# Designing a minibinder against a periplasmic heavy metal sensor

The target is a periplasmic heavy metal sensor from Chitinophagaceae, possibly a single domain of the full protein. Its site is largely helical, with a hydrophobic patch bordered by glutamines and positively charged side chains.

Target sequence: MGFFQKLLGGNKGGGKMADLLQTLITDLNLDQNQVAKLKEAFQSFKQQRQSIKSTGGDRSQIQQARAQMTQQMMGFLNDQQKQIFAANAAKYDGILHQE

The starting design is a helical minibinder of 93 residues: AEEEEEEEDAAEDAIDDIILKILDVVAAAKKNPSEEAIKKVEELIKEIAEMAEAARARGLEELAELFKNMRRFLIKVLKLLKKKLKSSSSSSS

A model of the two together, with the target as the first chain:
């Protein structure tokens, strides 16, 4: 596995993002409104990632965009869901980073 | 180099489009558990199965496996949806 394949984990990161979102829907038992808002958060992240790539932005900017998506998600989770998310934060981080 | 980047961008776009479709059908199914919601989930499962086969035919095994995993998630959604609808229908028996 080459260095570029790890850096292009955005391609694998797209698969990792799918894994993460599907895991979150299951773990947090998101309702219809929360899944719709999750879609909006992902669309915003997708647009930011594309803009960052087209302007030659770095990995730090992509990480910041991902953090913004997580912050948006926290805005529509209830307290119990936030507790479940926090309790599994290492699991979710592992899905996204693989190291 | 550029050829790999174009293929990965195309795969990323395809993955993102499917993610959006998954989120749409899951939200719709949670909002209105119905035979129509079941059909939409089934149609997306078939679409993803076709994409997995197309990826496998092109030798893109990691992409094919990703689509298979997405399909497996939707099959779980489908089973829960059918169970929920059958409970509603057959609770009178």
């Amino acid at each position: 596995m080459g260095f570029f394949q790890k850096l292009l984990g955005g391609n694998k990161g797209g698969g990792k993002m799918a894994d993460l979102l599907q895991t979150l829907i299951t773990d947090l038992n998101l309702d219809q409104n929360q899944v719709a808002k999750l879609k909006e958060a992902f669309q915003s992240f997708k647009q930011q990632r594309q803009s960052i790539k087209s302007t030659g932005g770095d990995r730090s900017q992509i990480q910041q965009a991902r953090a913004q998506m997580t912050q948006q998600m926290m805005g529509f989770l209830n307290d119990q869901q936030k507790q479940i998310f926090a309790a599994n934060a290492a699991k979710y981080d592992g899905i996204l980073h693989q190291e | 180099a550029e050829e790999e980047e174009e293929e990965e961008d195309a795969a990323e776009d395809a993955i993102d489009d499917i993610i959006l479709k998954i989120l749409d059908v899951v939200a719709a199914a949670k909002k209105n558990p119905s035979e129509e919601a079941i059909k939409k989930v089934e149609e997306l499962i078939k679409e993803i199965a076709e994409m997995a086969e197309a990826a496998r035919a092109r030798g893109l095994e990691e992409l094919a496996e990703l689509f298979k995993n997405m399909r497996r998630f939707l099959i779980k959604v489908l089973k829960l949806l059918k169970k929920k609808l059958k409970s509603s229908s057959s609770s009178s028996s």

Every structure and outcome here is computed, and none is measured. At the start, binder helix 1 sets Ile19, Leu20, Leu23, Val26 and Ala27 against a surface that includes target Ala18, Val35, Leu38 and Phe42. Binder Glu12 and Asp16 pair with target Arg49, and helix 3 adds contacts alongside. All substitutions are in the binder, and each trial is made from and compared with the baseline, the best design so far.

Trial 1. With p.Ile19Gln/p.Leu66Arg, computed binding is essentially unchanged. Binder Gln19 keeps isoleucine's packing against target Ala18 and Phe42, reaches Leu21 and hydrogen-bonds to Gln22. Binder Arg66 still touches target Gly15 and pairs with target Asp19, but repulsion from nearby Lys16 may offset that attraction. The binder shifts, and neither substitution is kept.

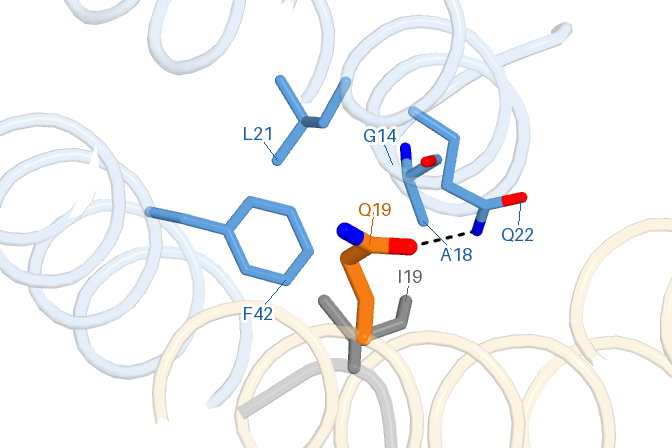
Substitution p.Ile19Gln beside target Ala18, Leu21, Gln22 and Phe42, with the old side chain gray, the new one orange and target residues blue. Throughout, dashed lines are the polar contacts of just the one model drawn; the text counts only contacts that most of the models share.

Trial 2. The set p.Glu8Ala/p.Ile19Met/p.Ala54Lys leaves predicted affinity about level. Flexible binder Met19 adds target Leu21 and Gln22 to isoleucine's partners. Binder position 8 trades target Asn11 for Leu7, and position 54 stays off the interface. More contacts need not mean a better design, and the baseline stands.

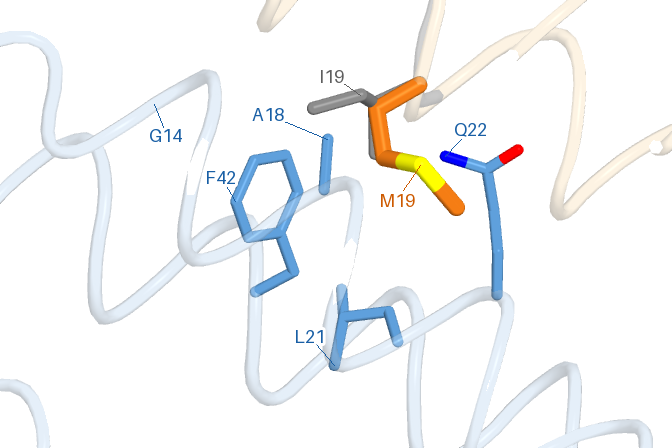
Substitution p.Ile19Met among target Ala18, Leu21, Gln22 and Phe42.

Trial 3. Introducing p.Leu23Met/p.Ala27Leu/p.Met70Gln brings a large predicted loss. Binder Leu27 spreads beyond target Val35 to Gln32 and Ala36, while binder positions 23 and 26 both lose Val35 as the binder moves. Binder Gln70 hydrogen-bonds to the backbone of target Ala18, which methionine only grazes. Bulk at position 27 may pry the helix away, although that substitution is not tested alone.

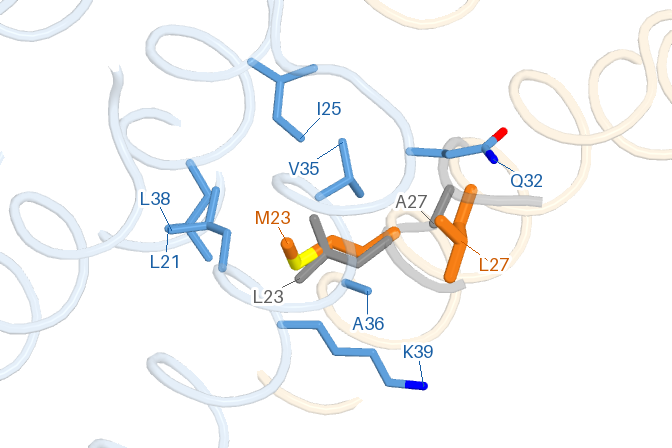
Substitutions p.Leu23Met/p.Ala27Leu with target Gln32, Val35, Ala36, Leu38 and Lys39.

Trial 4. The combination p.Ala11Arg/p.Ala27Lys/p.Lys30Arg is expected to reduce affinity sharply. Binder position 27 leaves target Val35 for Ala36 and puts a positive charge near Lys39. Binder Arg30 retains the hydrogen bond to the target Leu30 backbone but loses most of lysine's packing, and binder Arg11 makes only glancing contact. In the shifted complex, binder Glu12 also parts from target Lys53. Repulsion and lost packing are both plausible causes.

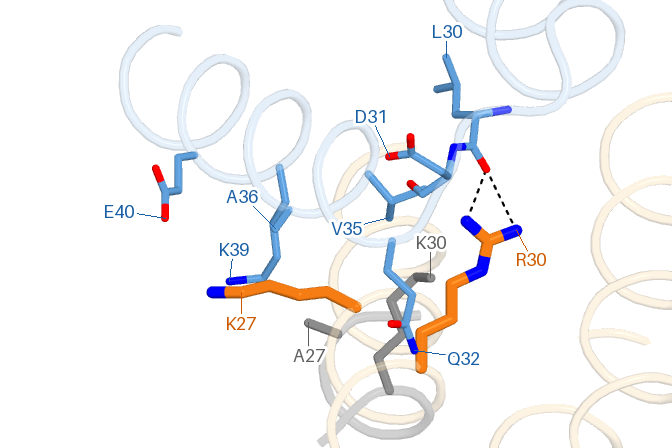
Substitutions p.Ala27Lys/p.Lys30Arg near target Leu30, Gln32, Val35 and Lys39, with the old binder overlaid on the new pose.

Trial 5. The p.Ile19Gln/p.Leu23Phe variant is predicted to bind more tightly. Binder Phe23 keeps leucine's contacts with target Val35, Leu38 and Lys39 and extends to Leu21, Ile25 and Phe42, suggesting that the ring fills the hydrophobic patch more completely. Binder Gln19 again hydrogen-bonds to target Gln22, while binder Asp24 stops packing against target Lys39. The credit belongs to the pair, and both enter the new baseline.

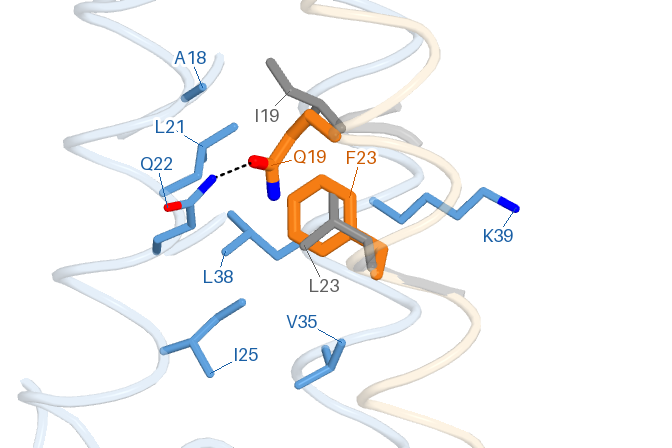
Substitutions p.Ile19Gln/p.Leu23Phe with target Leu21, Gln22, Ile25, Val35 and Leu38.

Trial 6. Making p.Glu12Ile/p.Ala55Asn has little effect on predicted affinity. Binder Ile12 gives up glutamate's salt bridges to target Arg49 and Lys53 and merely brushes Gly14 and Arg49. Binder position 55 has no lasting contact either way. Those bridges may be worth little, as is common when water competes for exposed charges. The baseline is unchanged.

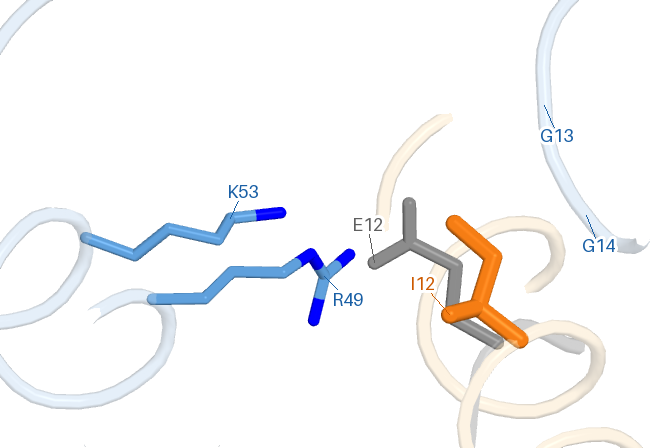
Substitution p.Glu12Ile near target Gly14, Arg49 and Lys53.

Trial 7. With p.Phe23Tyr/p.Leu63Asn, computed binding goes down steeply. The variant cannot be placed reliably on the target, so its contacts are unknown. Tyrosine could force a hydroxyl into the nonpolar surroundings of binder Phe23, where it would struggle to find a hydrogen bond. Binder Leu63 has no regular target partner, but replacing it with asparagine could disturb the fold.

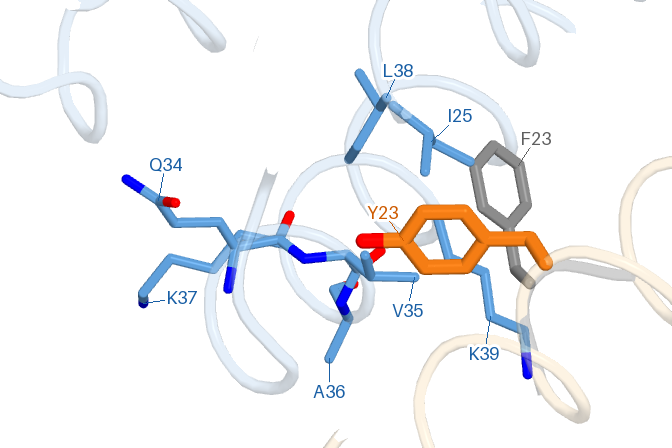
Substitution p.Phe23Tyr overlaid on the earlier design's pose, beside target Ile25, Val35, Leu38 and Lys39.

Trial 8. The pair p.Glu12Arg/p.Met70Phe gives no clear predicted gain or loss. Binder Arg12 still lies against target Arg49, but like charges now meet and the salt bridges are gone. Binder Phe70 makes fuller contact than methionine with target Ala18 and Gln22, and a shift brings binder Leu60 and Glu62 onto target Phe4 and Leu8, respectively. These effects may cancel, or each may be small. Neither substitution is retained.

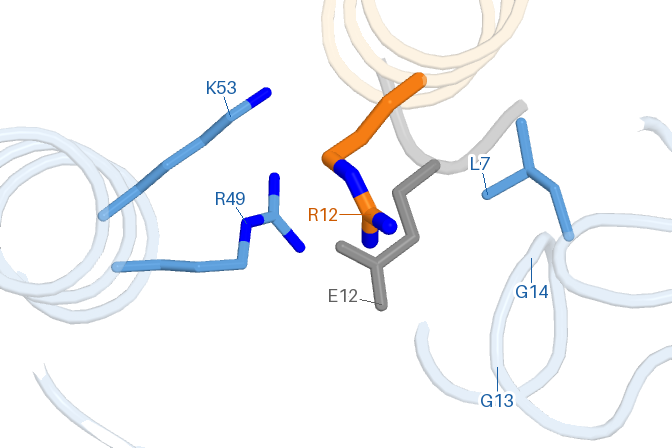
Substitution p.Glu12Arg with target Leu7, Arg49 and Lys53.

Trial 9. The set p.Glu12Thr/p.Asp16Phe/p.Ala27Thr is predicted to destabilize the complex greatly. Binder Phe16 exchanges aspartate's contacts with target Lys46 and Arg49 for Leu21 and Phe45, keeping Phe42. The binder moves, and its Gln19, Leu20 and Phe23 each lose some packing. Binder Thr12 disengages, while binder Thr27 still meets target Val35. The new ring may pull the helix out of register, though the threonines, which favor helices less, could contribute.

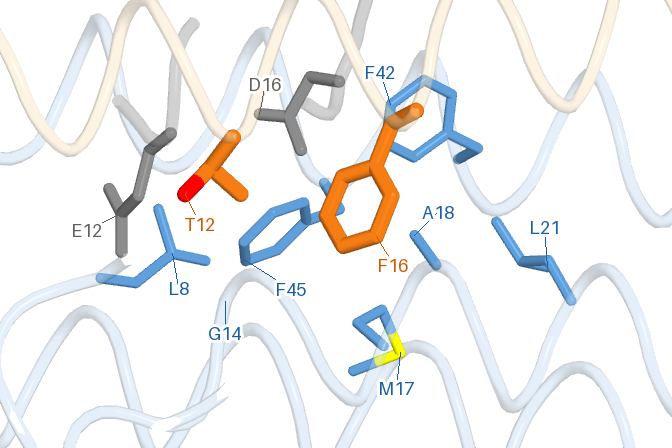
Substitutions p.Glu12Thr/p.Asp16Phe with target Leu21, Phe42 and Phe45.

Trial 10. For p.Glu8Ala/p.Asp9Ala/p.Ala27Lys, the predicted loss is large. No dependable arrangement of the complex emerges. In the baseline, binder Glu8 touches target Asn11, binder Asp9 pairs with target Lys53, and binder Ala27 rests on target Val35. Lysine at position 27 is a suspect because it also appears in trial 4, but removing acids near a basic surface may matter too.

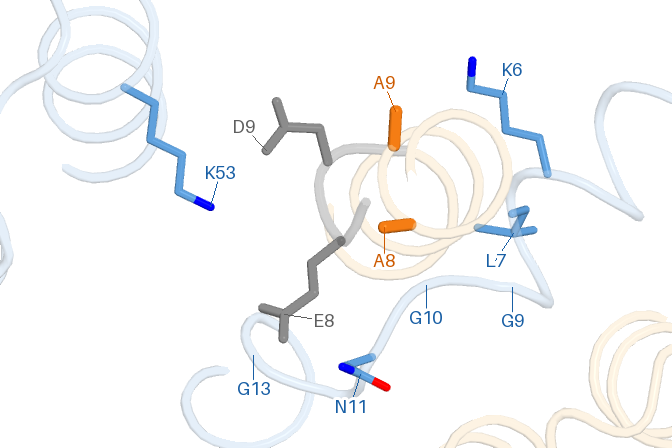
Substitutions p.Glu8Ala/p.Asp9Ala overlaid on the earlier design's pose, near target Lys6, Asn11 and Lys53.

Trial 11. After p.Ala54Val/p.Ala55Met, expected affinity is much the same. Both positions lie on binder helix 2 and make no sustained target contact before or after. The extra hydrophobic surface apparently has nothing on the target to cover, and the baseline stays.

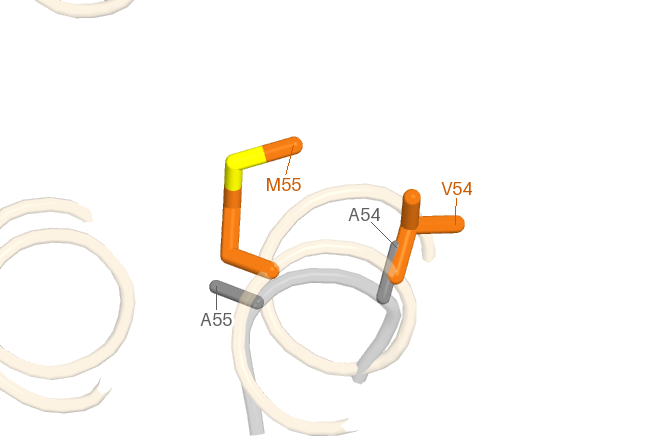
Substitutions p.Ala54Val/p.Ala55Met with the old binder overlaid on the new pose and no target residue close enough to draw.

Trial 12. The p.Ala27Glu/p.Arg58Ala/p.Ser91Ala variant is predicted to bind more weakly. Binder Glu27 swaps alanine's contact with target Val35 for a salt bridge to Lys39. Binder Val26 also loses Val35, and binder Lys30 loses its hydrogen bond to the target Leu30 backbone. Binder Ala58 only grazes target Leu8, and binder position 91 remains free. New salt bridges, including others from binder Asp9 and Asp13, seem unable to repay the lost close fit.

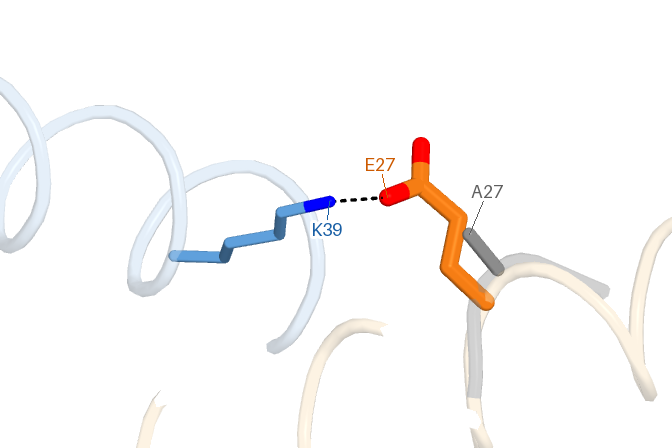
Substitution p.Ala27Glu beside target Lys39, with the old binder overlaid on the new pose.

Trial 13. Combining p.Ile15Phe/p.Leu20Gln/p.Glu62Leu is expected to reduce affinity severely. The variant's placement is too uncertain to yield contacts. Glutamine may poorly replace binder Leu20 against target Lys39, Phe42 and Gln43, and a ring at binder position 15 may crowd target Gly14 and Gly15. Binder Glu62 only skims target Lys12 in the baseline, but its replacement cannot be cleared of blame.

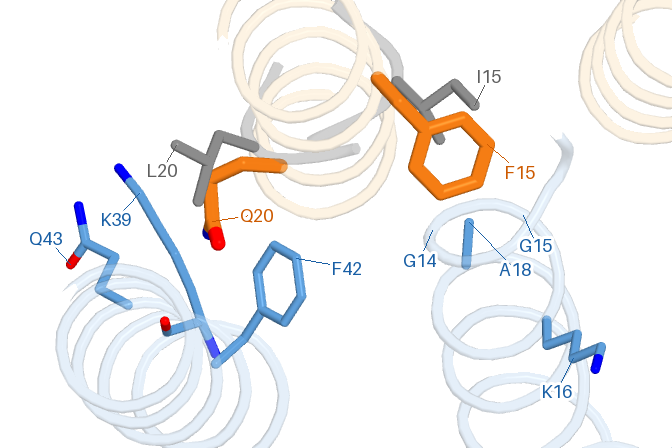
Substitutions p.Ile15Phe/p.Leu20Gln overlaid on the earlier design's pose, with target Gly14, Gly15, Lys39, Phe42 and Gln43.

Trial 14. With p.Glu12Phe/p.Leu60Phe/p.Met70Ser, computed binding holds roughly steady. Binder position 12 moves from target Arg49 and Lys53 to Asn11 and Lys12, and binder Ser70 turns a faint contact with target Gln22 into a hydrogen bond. Binder loop position 60 stays unengaged, while binder Gln19 loses target Leu21 as the complex rearranges. Position 12 again looks tolerant, and nothing is carried forward.

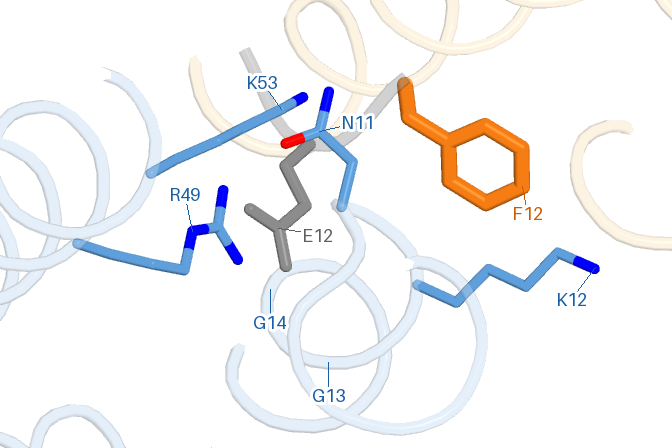
Substitution p.Glu12Phe with target Asn11, Lys12, Arg49 and Lys53.

Trial 15. The pair p.Gln19His/p.Ala54Leu produces a predicted loss. Binder His19 touches target Ala18 and Gln22 but lacks glutamine's hydrogen bond and its reach to Leu21 and Phe42. Nearby, binder Phe23 slips from target Val35 and Leu38 toward Gln22. Since binder position 54 remains off the interface, the likelier explanation is that a rigid ring fits position 19 less well than glutamine, isoleucine or methionine.

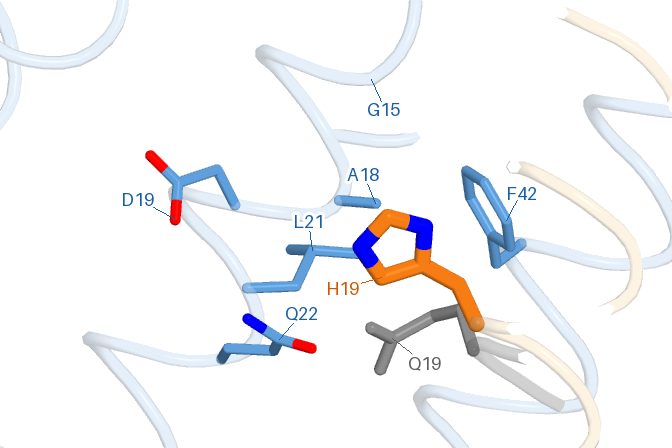
Substitution p.Gln19His among target Ala18, Leu21, Gln22 and Phe42.

Trial 16. The p.Ala10Thr/p.Leu20Met/p.Met70Glu variant is predicted to bind far more weakly. Without a trustworthy bound structure, the cause stays open. Methionine may not reproduce the fit of branched binder Leu20 against target Phe42, and binder Glu70 could bring a partly buried charge near target Ala18. Binder Ala10 has no consistent target contact to lose.

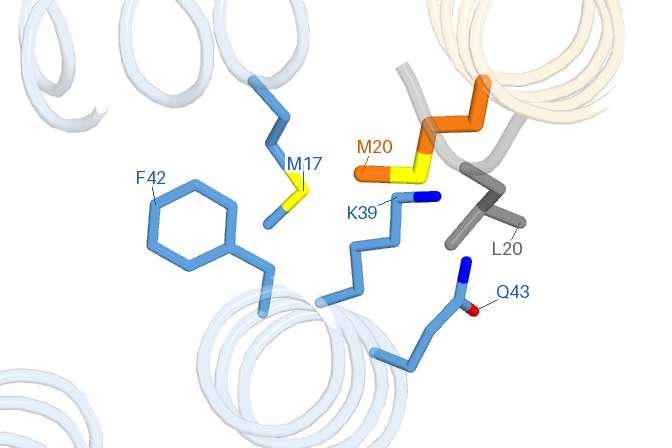
Substitution p.Leu20Met with target Met17, Lys39, Phe42 and Gln43.

Trial 17. The set p.Glu42Lys/p.Glu50Arg/p.Ser93Gln is expected to enhance affinity. Binder positions 42 and 50 lie on helix 2 and position 93 ends the chain, and none holds a target contact before or after. The binder shifts and its Glu62 settles against target Leu8, but the contacts do not really explain the result. All three substitutions join the baseline.

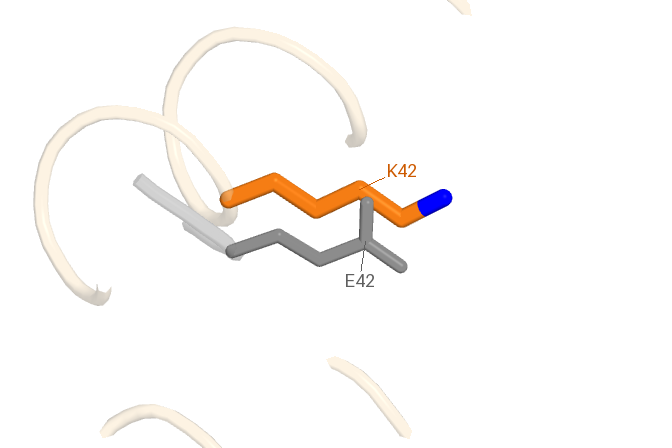
Substitution p.Glu42Lys, with no target residue near enough to draw.

Trial 18. Introducing p.Glu3Asp/p.Asp9Tyr/p.Phe23Met leaves the predicted stability of the complex about the same. Binder Met23 keeps target Leu21, Ile25, Leu38 and Lys39 but loses Val35 and Phe42. Binder Tyr9 replaces a salt bridge to target Lys53 with packing, and binder position 3 stays unengaged. Gains elsewhere, including a bridge from binder Asp13 to target Lys46, may balance reduced packing by binder Val26 and Lys30. The baseline is retained.

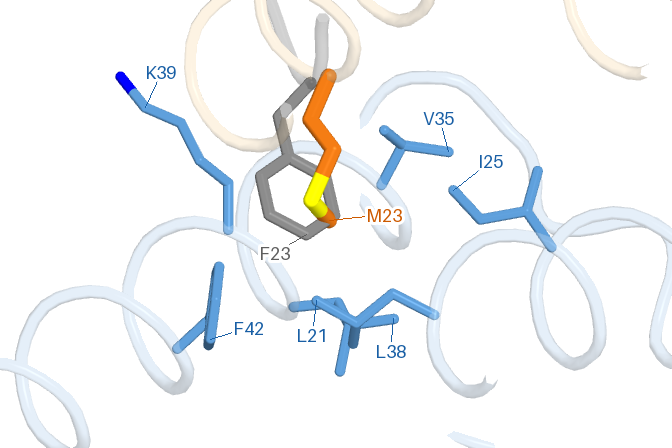
Substitution p.Phe23Met among target Leu21, Ile25, Val35, Leu38, Lys39 and Phe42.

The best design overall comes from trial 17 and carries p.Ile19Gln/p.Leu23Phe/p.Glu42Lys/p.Glu50Arg/p.Ser93Gln. It is predicted to bind more tightly than the start, with a confidently modelled interface.

Final sequence: AEEEEEEEDAAEDAIDDIQLKIFDVVAAAKKNPSEEAIKKVKELIKEIARMAEAARARGLEELAELFKNMRRFLIKVLKLLKKKLKSSSSSSQ

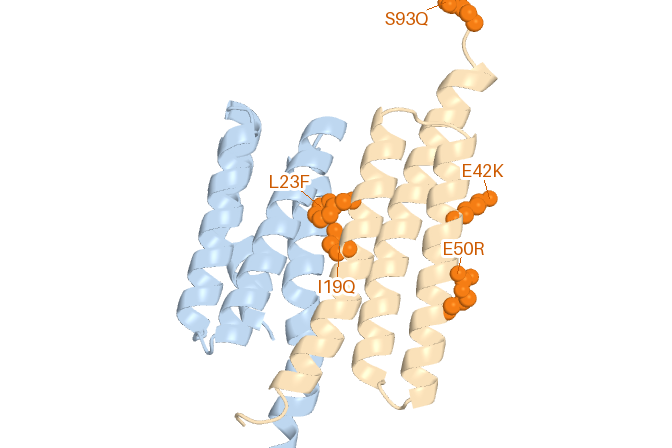
The whole final complex, with the target pale blue, the binder pale orange and side chains that differ from the start as orange spheres.

The predictions favor a binder whose helix 1 covers the target's hydrophobic patch. Binder position 23 suits a large nonpolar side chain, with phenylalanine spanning target Leu21, Ile25, Val35, Leu38 and Phe42, and methionine tolerated in one of two combinations. Glutamine at binder position 19 combines packing with a hydrogen bond to target Gln22. Around them, the favored design keeps binder Leu20 against target Phe42, binder Val26 and the small Ala27 against target Val35, and binder Lys30 bonded to the target backbone. Binder Asp9, Glu12, Asp16 and Asp24 meet the basic rim, although positions 9 and 12 can do without their salt bridges. Binder Glu62, Leu66 and Phe73 add support from helix 3.

The predictions disfavor variants that enlarge binder Ala27, replace Leu20, or carry phenylalanine at 16, histidine at 19, tyrosine at 23, or glutamine or glutamate at 70. Each warning is an inference from combined substitutions. More broadly, they favor preserving the fit around target Val35 and Phe42 over adding salt bridges at its expense.